Q: The target is a type II toxin-antitoxin system RelE/ParE family toxin from Cyclobacteriaceae.

Target sequence: MIKSYTVIFNPQVYDDIKDSLAHYRKETKSEILGQRFLKAVRTNIKKLNKNPLNYQIRYRDIRFLEIVPFPHLAHFRVDEENKIVRVEAIIHPVQDPNKWHSKTSL

Starting minibinder: MELSEAERLFRELKRLLEEAFRRNGSWFSSPEEFEYNAREFLRYIYRRLKRGDRREVEAAMRAFRALHLA

Folding the sequences together gives this model.
């Protein structure tokens, strides 16, 4: 029987999500797009419970998961020994790349 | 800034997560996934409260609730 991976979040991710929600609220004066973003995060992150190694390594040990249909990427790493996926950040890809390195070095 | 305040906030969050889990509103794939995330979040809260980052803790708790309990 194949065991699924446990997905855990670096708590920094909750700041990322807060920022995205604030951005969409400010842009649209509504909670609707932010709620759609949250659903997209939930739906796409659940994919990492199975076969997270199928995602290509992008730098160091970080892999990217697209938060479809939003442009955001979930940066994650896999601890295969413990069957853990650690989501380190959820970032809009046009943001400062130095922000990626800072957020994922932990 | 106090550890007891962080523990109080975590217990309230844990109670809310348990209620959501019972109602089938939680998207966590298993109780193990919930426990890992709650423990990691608790560590984050403790570090932030020790530094006096109360506003950041409250914002993080709102985001945690919005993502996992909405």
């Amino acid at each position: 029987m194949i065991k699924s991976y446990t997905v855990i979040f670096n708590p920094q991710v909750y700041d990322d999500i807060k920022d995205s929600l604030a951005h969409y609220r400010k842009e649209t004066k509504s909670e609707i797009l932010g709620q759609r973003f949250l659903k997209a995060v939930r739906t796409n992150i659940k994919k990492l419970n199975k076969n997270p190694l199928n995602y290509q390594i992008r730098y160091r040990d970080i892999r990217f998961l697209e938060i479809v249909p939003f442009p955001h990427l979930a940066h994650f790493r896999v601890d295969e020994e413990n069957k853990i996926v650690r989501v380190e950040a959820i970032i809009h890809p046009v943001q400062d790349p130095n922000k990626w390195h800072s957020k994922t070095s932990l | 800034m106090e550890l007891s305040e962080a523990e109080r906030l975590f217990r309230e969050l844990k109670r809310l997560l348990e209620e959501a889990f019972r109602r089938n509103g939680s998207w966590f794939s298993s109780p193990e996934e919930f426990e890992y995330n709650a423990r990691e979040f608790l560590r984050y809260i403790y570090r932030r409260l020790k530094r006096g980052d109360r506003r950041e803790v409250e914002a993080a708790m709102r985001a945690f609730r919005a993502l996992h309990l909405a």

Every structure and binding change here comes from computation, with nothing measured.

In the first step, does the binder substitution E40D qualify as a predicted improvement?

A: It doesn't; predicted binding is flat. E40, on the binder's second helix, forms a salt bridge with the target's R86. The shorter aspartate gives that up and rests against the target's P11, so the bridge appears dispensable. The starting design remains the reference for comparison.

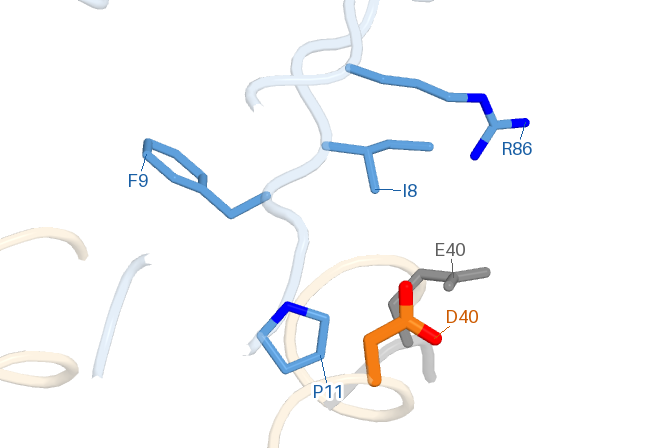
E40D near the target's I8, F9, P11 and R86, with the old side chain gray, the new one orange and target residues blue. In every panel, a dashed line is a polar contact in that particular model; the text goes by what most predictions agree on, which may be fewer bonds.

Q: What is your best estimate for A66G: does it strengthen, weaken or preserve binding?

A: Preserves it, by this estimate. This third-helix position hydrogen bonds to the target's R42 through its backbone, which glycine does too. Small packing gains elsewhere bring no clear benefit, and A66 stays.

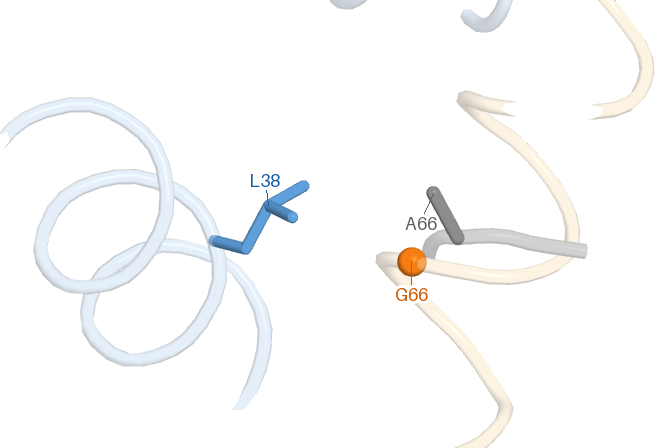
A66G beside the target's L38.

Q: Does binding survive E33D with F41Q?

A: No, predicted binding falls sharply, and the variant cannot be placed reliably on the target. Both positions are on the second helix. In the reference, E33 lies against the target's T6 and V7 and hydrogen bonds to N49 and the V7 backbone, while F41 packs against the target's Y14. Shorter reach or the loss of an aromatic ring could be responsible; the pair doesn't separate them.

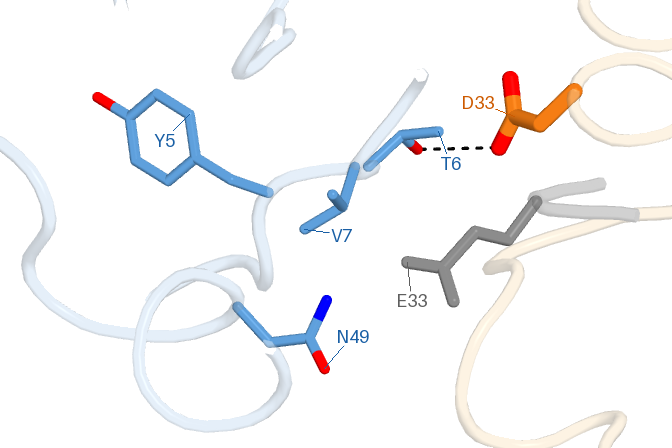
E33D with the target's Y5, T6, V7 and N49.

Q: Does E40K earn a place in the design?

A: It doesn't; predicted binding goes down, and the binding arrangement becomes uncertain. Lysine puts a positive charge where glutamate pairs with the target's R86. Since aspartate loses that bridge harmlessly, repulsion is a likelier explanation than the missing bridge.

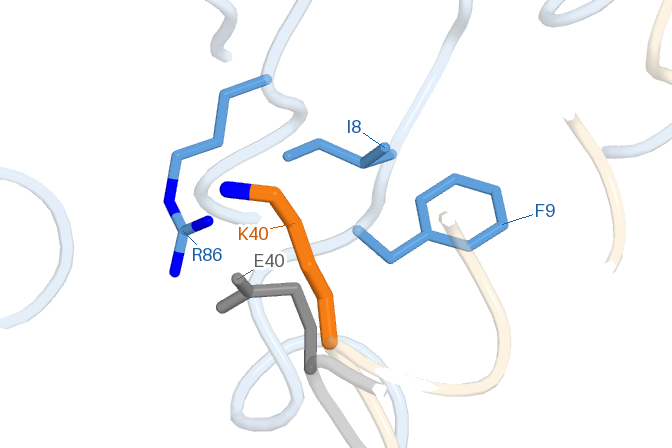
E40K, laid onto the earlier design's pose, near the target's I8, F9 and R86.

Q: How would you estimate the effect of F28L with E33S?

A: Binding is predicted to hold about level. In the binder's loop, F28 only grazes the target's K46, whereas leucine settles against V7 and F9. Serine keeps contact with the target's T6 but loses the glutamate's hydrogen bonds, and the binder's S29 loses its bond to N49. Gains and losses may cancel. Neither substitution is kept.

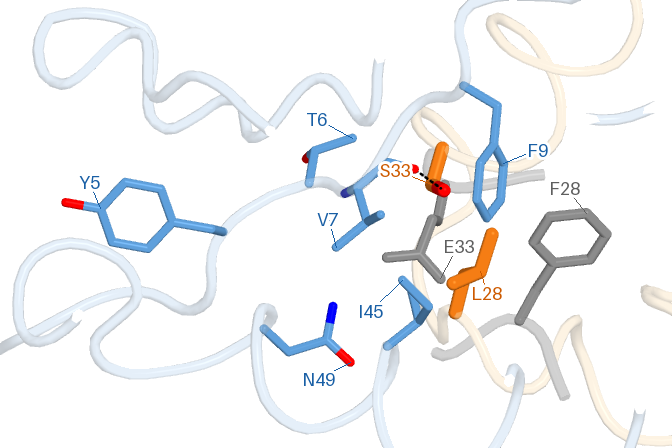
E33S and F28L among the target's T6, V7, F9 and N49.

Q: Does binding come through E32D and F64D intact?

A: No, it is predicted to weaken greatly, with no dependable bound arrangement. E32, on the second helix, has no lasting target contact, while F64, on the third, packs against the target's Y14. Replacing that ring with a small charged group is the more plausible cause, though it isn't tested alone.

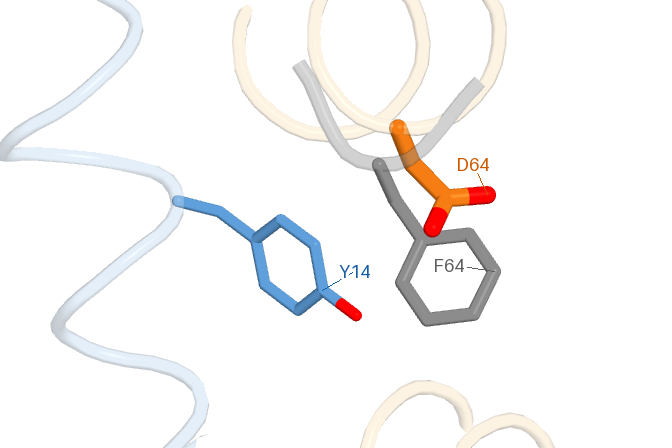
F64D beside the target's Y14.

Q: I can only afford improvements. Does A60L qualify?

A: It qualifies; predicted binding goes up. Alanine on the third helix scarcely reaches the target's Y14. Leucine spans Y14, D15 and K18, probably filling spare room along that target helix. The binder's Y44 also gains packing against Q12 and D15, although S29 loses its bond to N49. This becomes the reference.

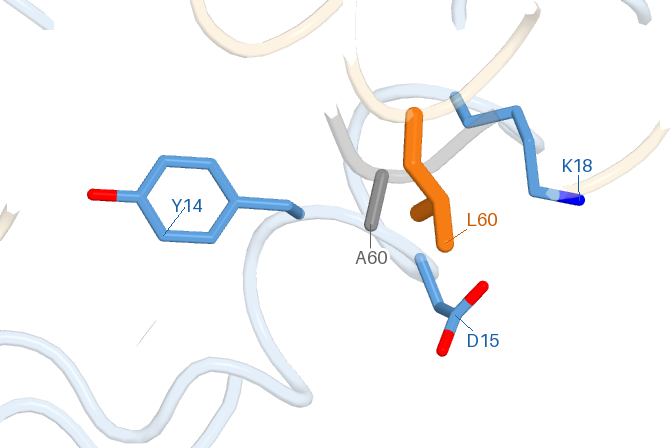
A60L against the target's Y14, D15 and K18.

Q: Would L67F with A70M strengthen, weaken or preserve binding?

A: Strengthen it, by this estimate. L67, on the third helix, touches the target's F9, Y14, I17 and V41. Phenylalanine trades Y14 for L38 and R42 and adds a backbone hydrogen bond to R42. At the binder's tail, alanine just brushes R42, whereas methionine packs against the target's Q35 and bonds to R42 through its backbone. Larger nonpolar side chains seem to suit this mostly hydrophobic patch, but the credit can't be divided. Both join the reference.

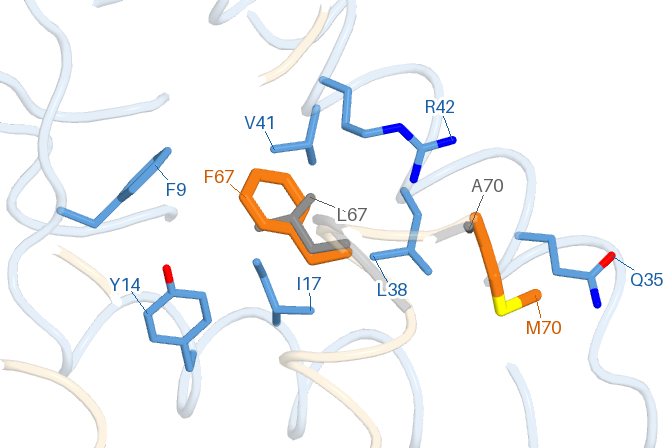
L67F and A70M with the target's F9, I17, Q35, L38, V41 and R42.

Q: Does binding survive Y36M and R48K, both on the second helix?

A: Yes, essentially intact in the prediction. Methionine covers the target's I8 as tyrosine does, suggesting that a ring is optional there. Lysine fails to keep the arginine's salt bridge with the target's D15, at no evident net cost. The reference is unchanged.

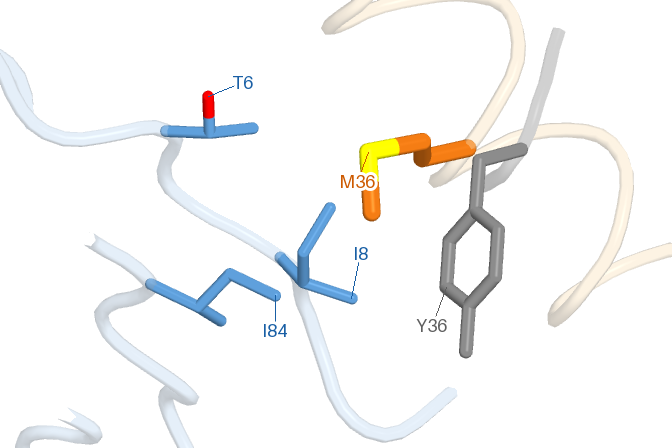
Y36M near the target's T6, I8 and I84.

Q: Is L60E worth keeping?

A: It isn't; predicted binding goes down. Of leucine's partners on the target, Y14, D15 and K18, glutamate retains only D15, bringing like charges together. The binder's Y44 and R48 also lose their interactions with D15. Repulsion and lost packing probably both contribute.

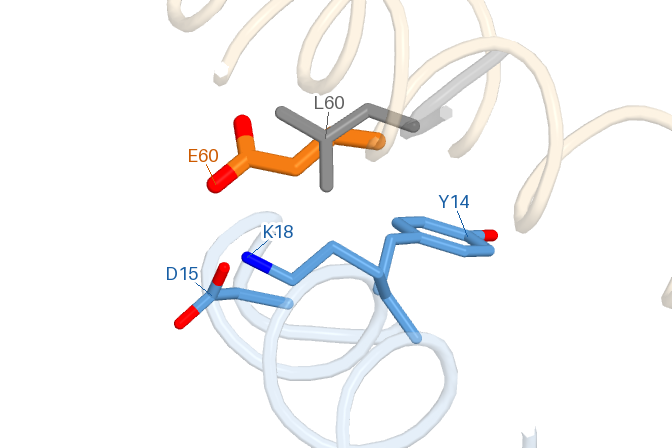
L60E with the target's Y14, D15 and K18.

Q: What is your estimate for W27F with A59G?

A: Stronger binding is predicted. In the current reference, the loop residue W27 engages only the target's K46, by packing and a backbone hydrogen bond. Phenylalanine nestles among F9, R42, I45 and K46, so the smaller ring may fit better. On the third helix, glycine gives up most of alanine's contact with the target's K18. Elsewhere, the binder's E33 gains a hydrogen bond to T6, and M70 reaches K39. The gain belongs to the pair, which enters the reference.

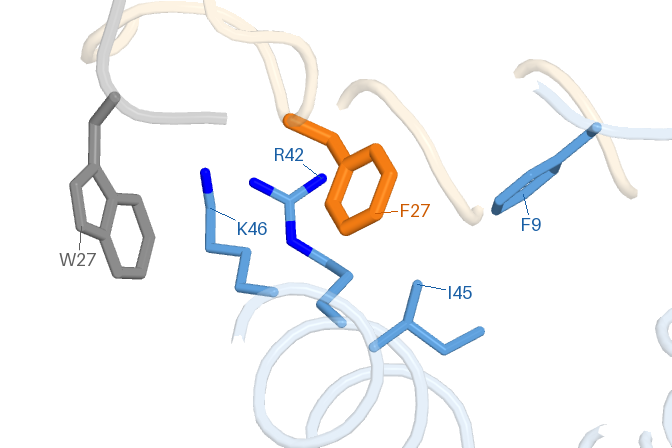
W27F among the target's F9, R42, I45 and K46, with the old binder laid onto the new pose.

Q: Does binding withstand E33D with E56R?

A: No, it weakens in the prediction. Aspartate still touches the target's T6 but loses the hydrogen bond to it. On the third helix, E56 hardly meets the target's K18, while arginine forms a salt bridge with D15. Either substitution could be at fault, but a new salt bridge evidently doesn't guarantee a gain. Both are dropped.

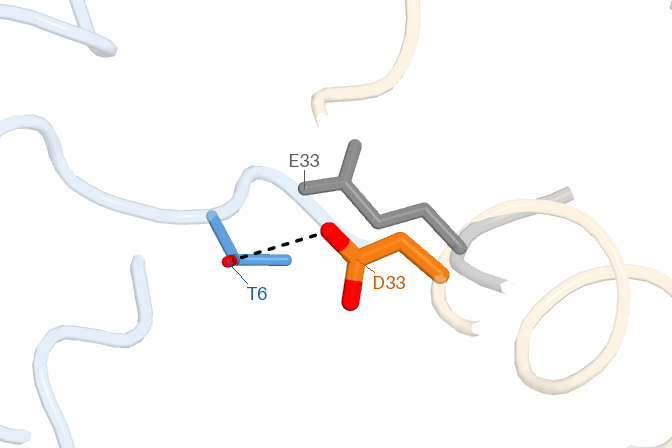
E33D beside the target's T6.

Q: Does F41M count as an improvement?

A: It doesn't; predicted binding is flat. Methionine keeps phenylalanine's contact with the target's Y14 and adds P11, so a flexible nonpolar chain seems an adequate replacement. The binder's N24, S26 and S29 gain hydrogen bonds, while E33 and Y44 lose theirs. F41 stays.

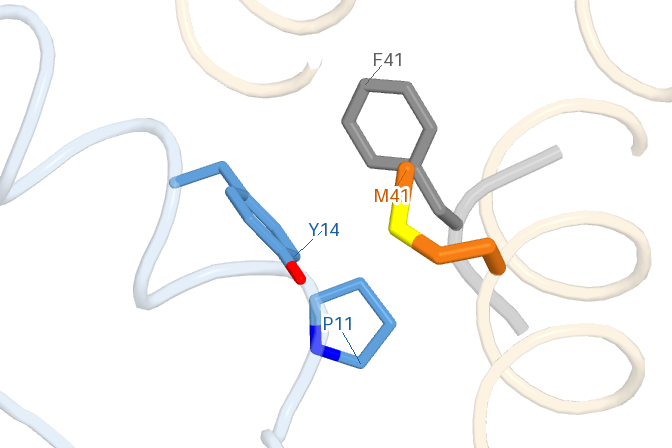
F41M with the target's P11 and Y14.

Q: Which way do you expect F27Y with L60A to move binding?

A: Downward, by this estimate. Tyrosine keeps the target's F9 but loses R42, I45 and K46, perhaps because its hydroxyl fits poorly. Alanine withdraws from the target's Y14, D15 and K18. That reverses an earlier gain and could explain the decline alone, so tyrosine's share is unclear. Neither is kept.

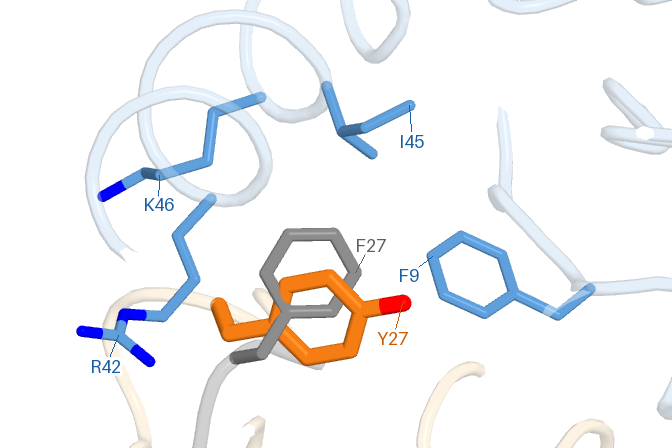
F27Y near the target's F9, R42, I45 and K46.

Q: Does binding survive L42A on the binder's second helix?

A: Yes, and it is predicted to improve. Neither leucine nor alanine makes steady contact with the target, so direct contacts don't explain this. The binder's E33 switches its hydrogen bond from the target's T6 to the V7 backbone, and N37 bonds there too, which may reflect a subtle repositioning of the helix. The reference now includes A42.

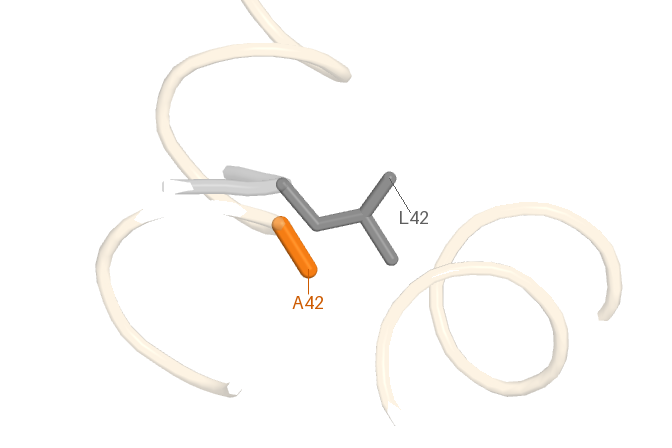
L42A, with no target residue close enough to be drawn.

Q: Would Y44R justify a place in my budget?

A: It wouldn't; predicted binding drops steeply. Y44, on the second helix, lies across the target's P11, Q12 and D15 and hydrogen bonds to D15. Arginine makes a salt bridge with D15 and keeps P11 but loses Q12. The binder's M70 also loses contact with L38, K39 and R42. The broad ring may help seat the whole binder in a way that a charge pair cannot.

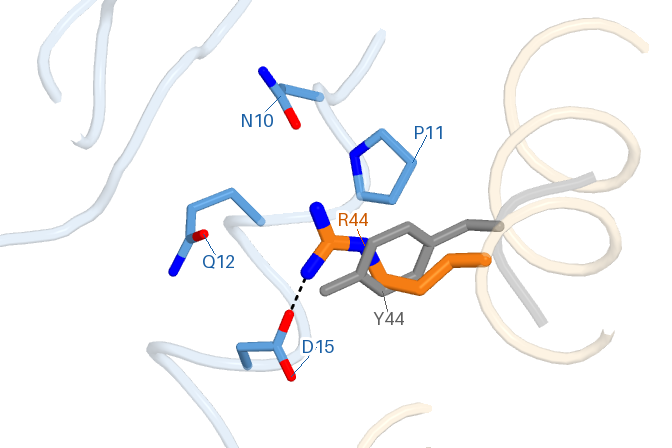
Y44R with the target's N10, P11, Q12 and D15.

Q: Does F27I strengthen, weaken or preserve binding?

A: Strengthens it, by this estimate. Isoleucine touches the same target residues, F9, R42, I45 and K46, although the backbone hydrogen bond to K46 disappears and the binder's M70 loses some packing. The contacts alone don't explain the gain; a compact, branched side chain may simply fit more comfortably. I27 goes into the reference.

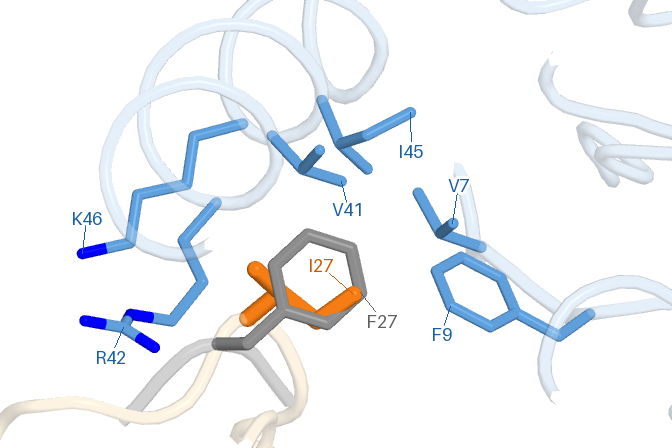
F27I among the target's V7, F9, V41, R42, I45 and K46.

Q: Does binding survive S29K?

A: Yes, predicted binding is about the same. This loop serine has no steady target contact in the reference, and lysine only skims the target's S4 and N49. The position appears peripheral, and S29 stays.

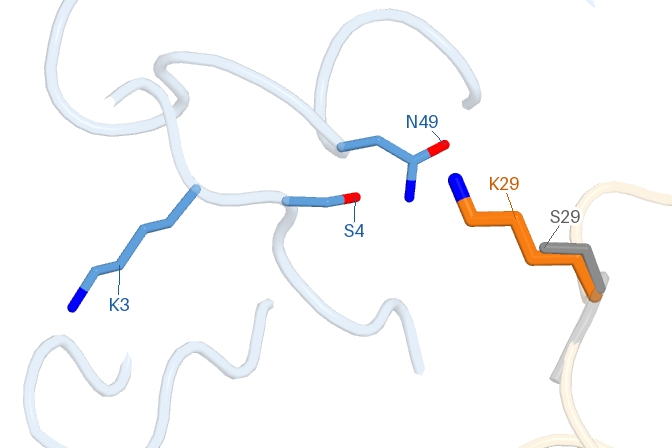
S29K near the target's K3, S4 and N49.

Q: Do E33V and H68L together qualify as an improvement?

A: They don't; predicted binding is far weaker. Valine touches the target's T6 but cannot make glutamate's side-chain hydrogen bond to the V7 backbone. The binder's N37 also loses its bond there and its contact with I8. On the third helix, H68 both packs against and hydrogen bonds to the target's Y14, while leucine does neither. Losing polar anchors at two sites is a plausible cause, though their shares are unknown.

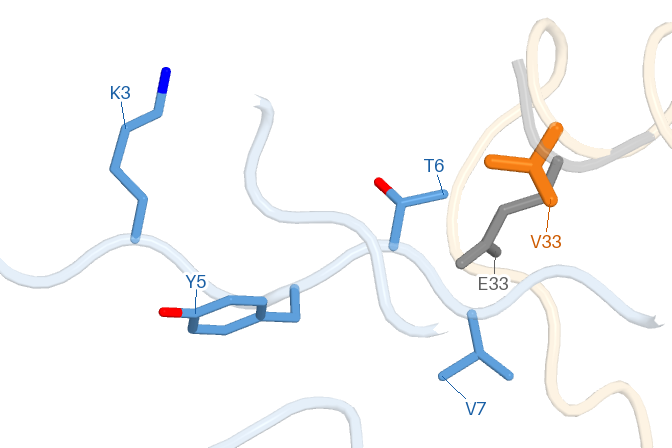
E33V with the target's K3, Y5, T6 and V7.

Q: Which design comes out best overall?

A: The reference that follows F27I. Relative to the start it carries W27I, L42A, A59G, A60L, L67F and A70M. Its predicted binding is far stronger, and its interface is modelled with confidence.

Final sequence: MELSEAERLFRELKRLLEEAFRRNGSIFSSPEEFEYNAREFARYIYRRLKRGDRREVEGLMRAFRAFHLM

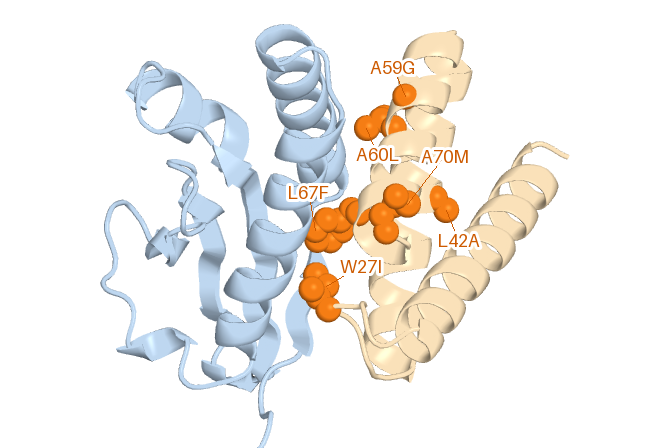
The whole final complex, with the target pale blue, the binder pale orange and the side chains that differ from the start as orange spheres.

Q: What does this target want from a binder?

A: The predictions favor well-fitted nonpolar side chains at three binder positions. Isoleucine at 27 sits among the target's F9, R42, I45 and K46. Leucine at 60 covers Y14, D15 and K18. Phenylalanine at 67, introduced together with M70, fills the patch around F9, I17, L38 and V41.

They also favor surrounding the target's Y14 with the binder's F64, H68 and a nonpolar residue at 41, and keeping the binder's Y44 across P11, Q12 and D15. Along the target's strand, the binder's E33 and N37 supply hydrogen bonds to the backbone, while F28 and Y36 supply packing. Away from the interface, alanine is preferred to leucine at binder position 42.

The predictions disfavor lysine at binder position 40, glutamate at 60 and arginine at 44. Paired substitutions also counsel caution about polar replacements for F41 or F64, and about removing the hydrogen bonding of E33 and H68 together. Salt bridges appear to be a poor trade for close packing on this surface.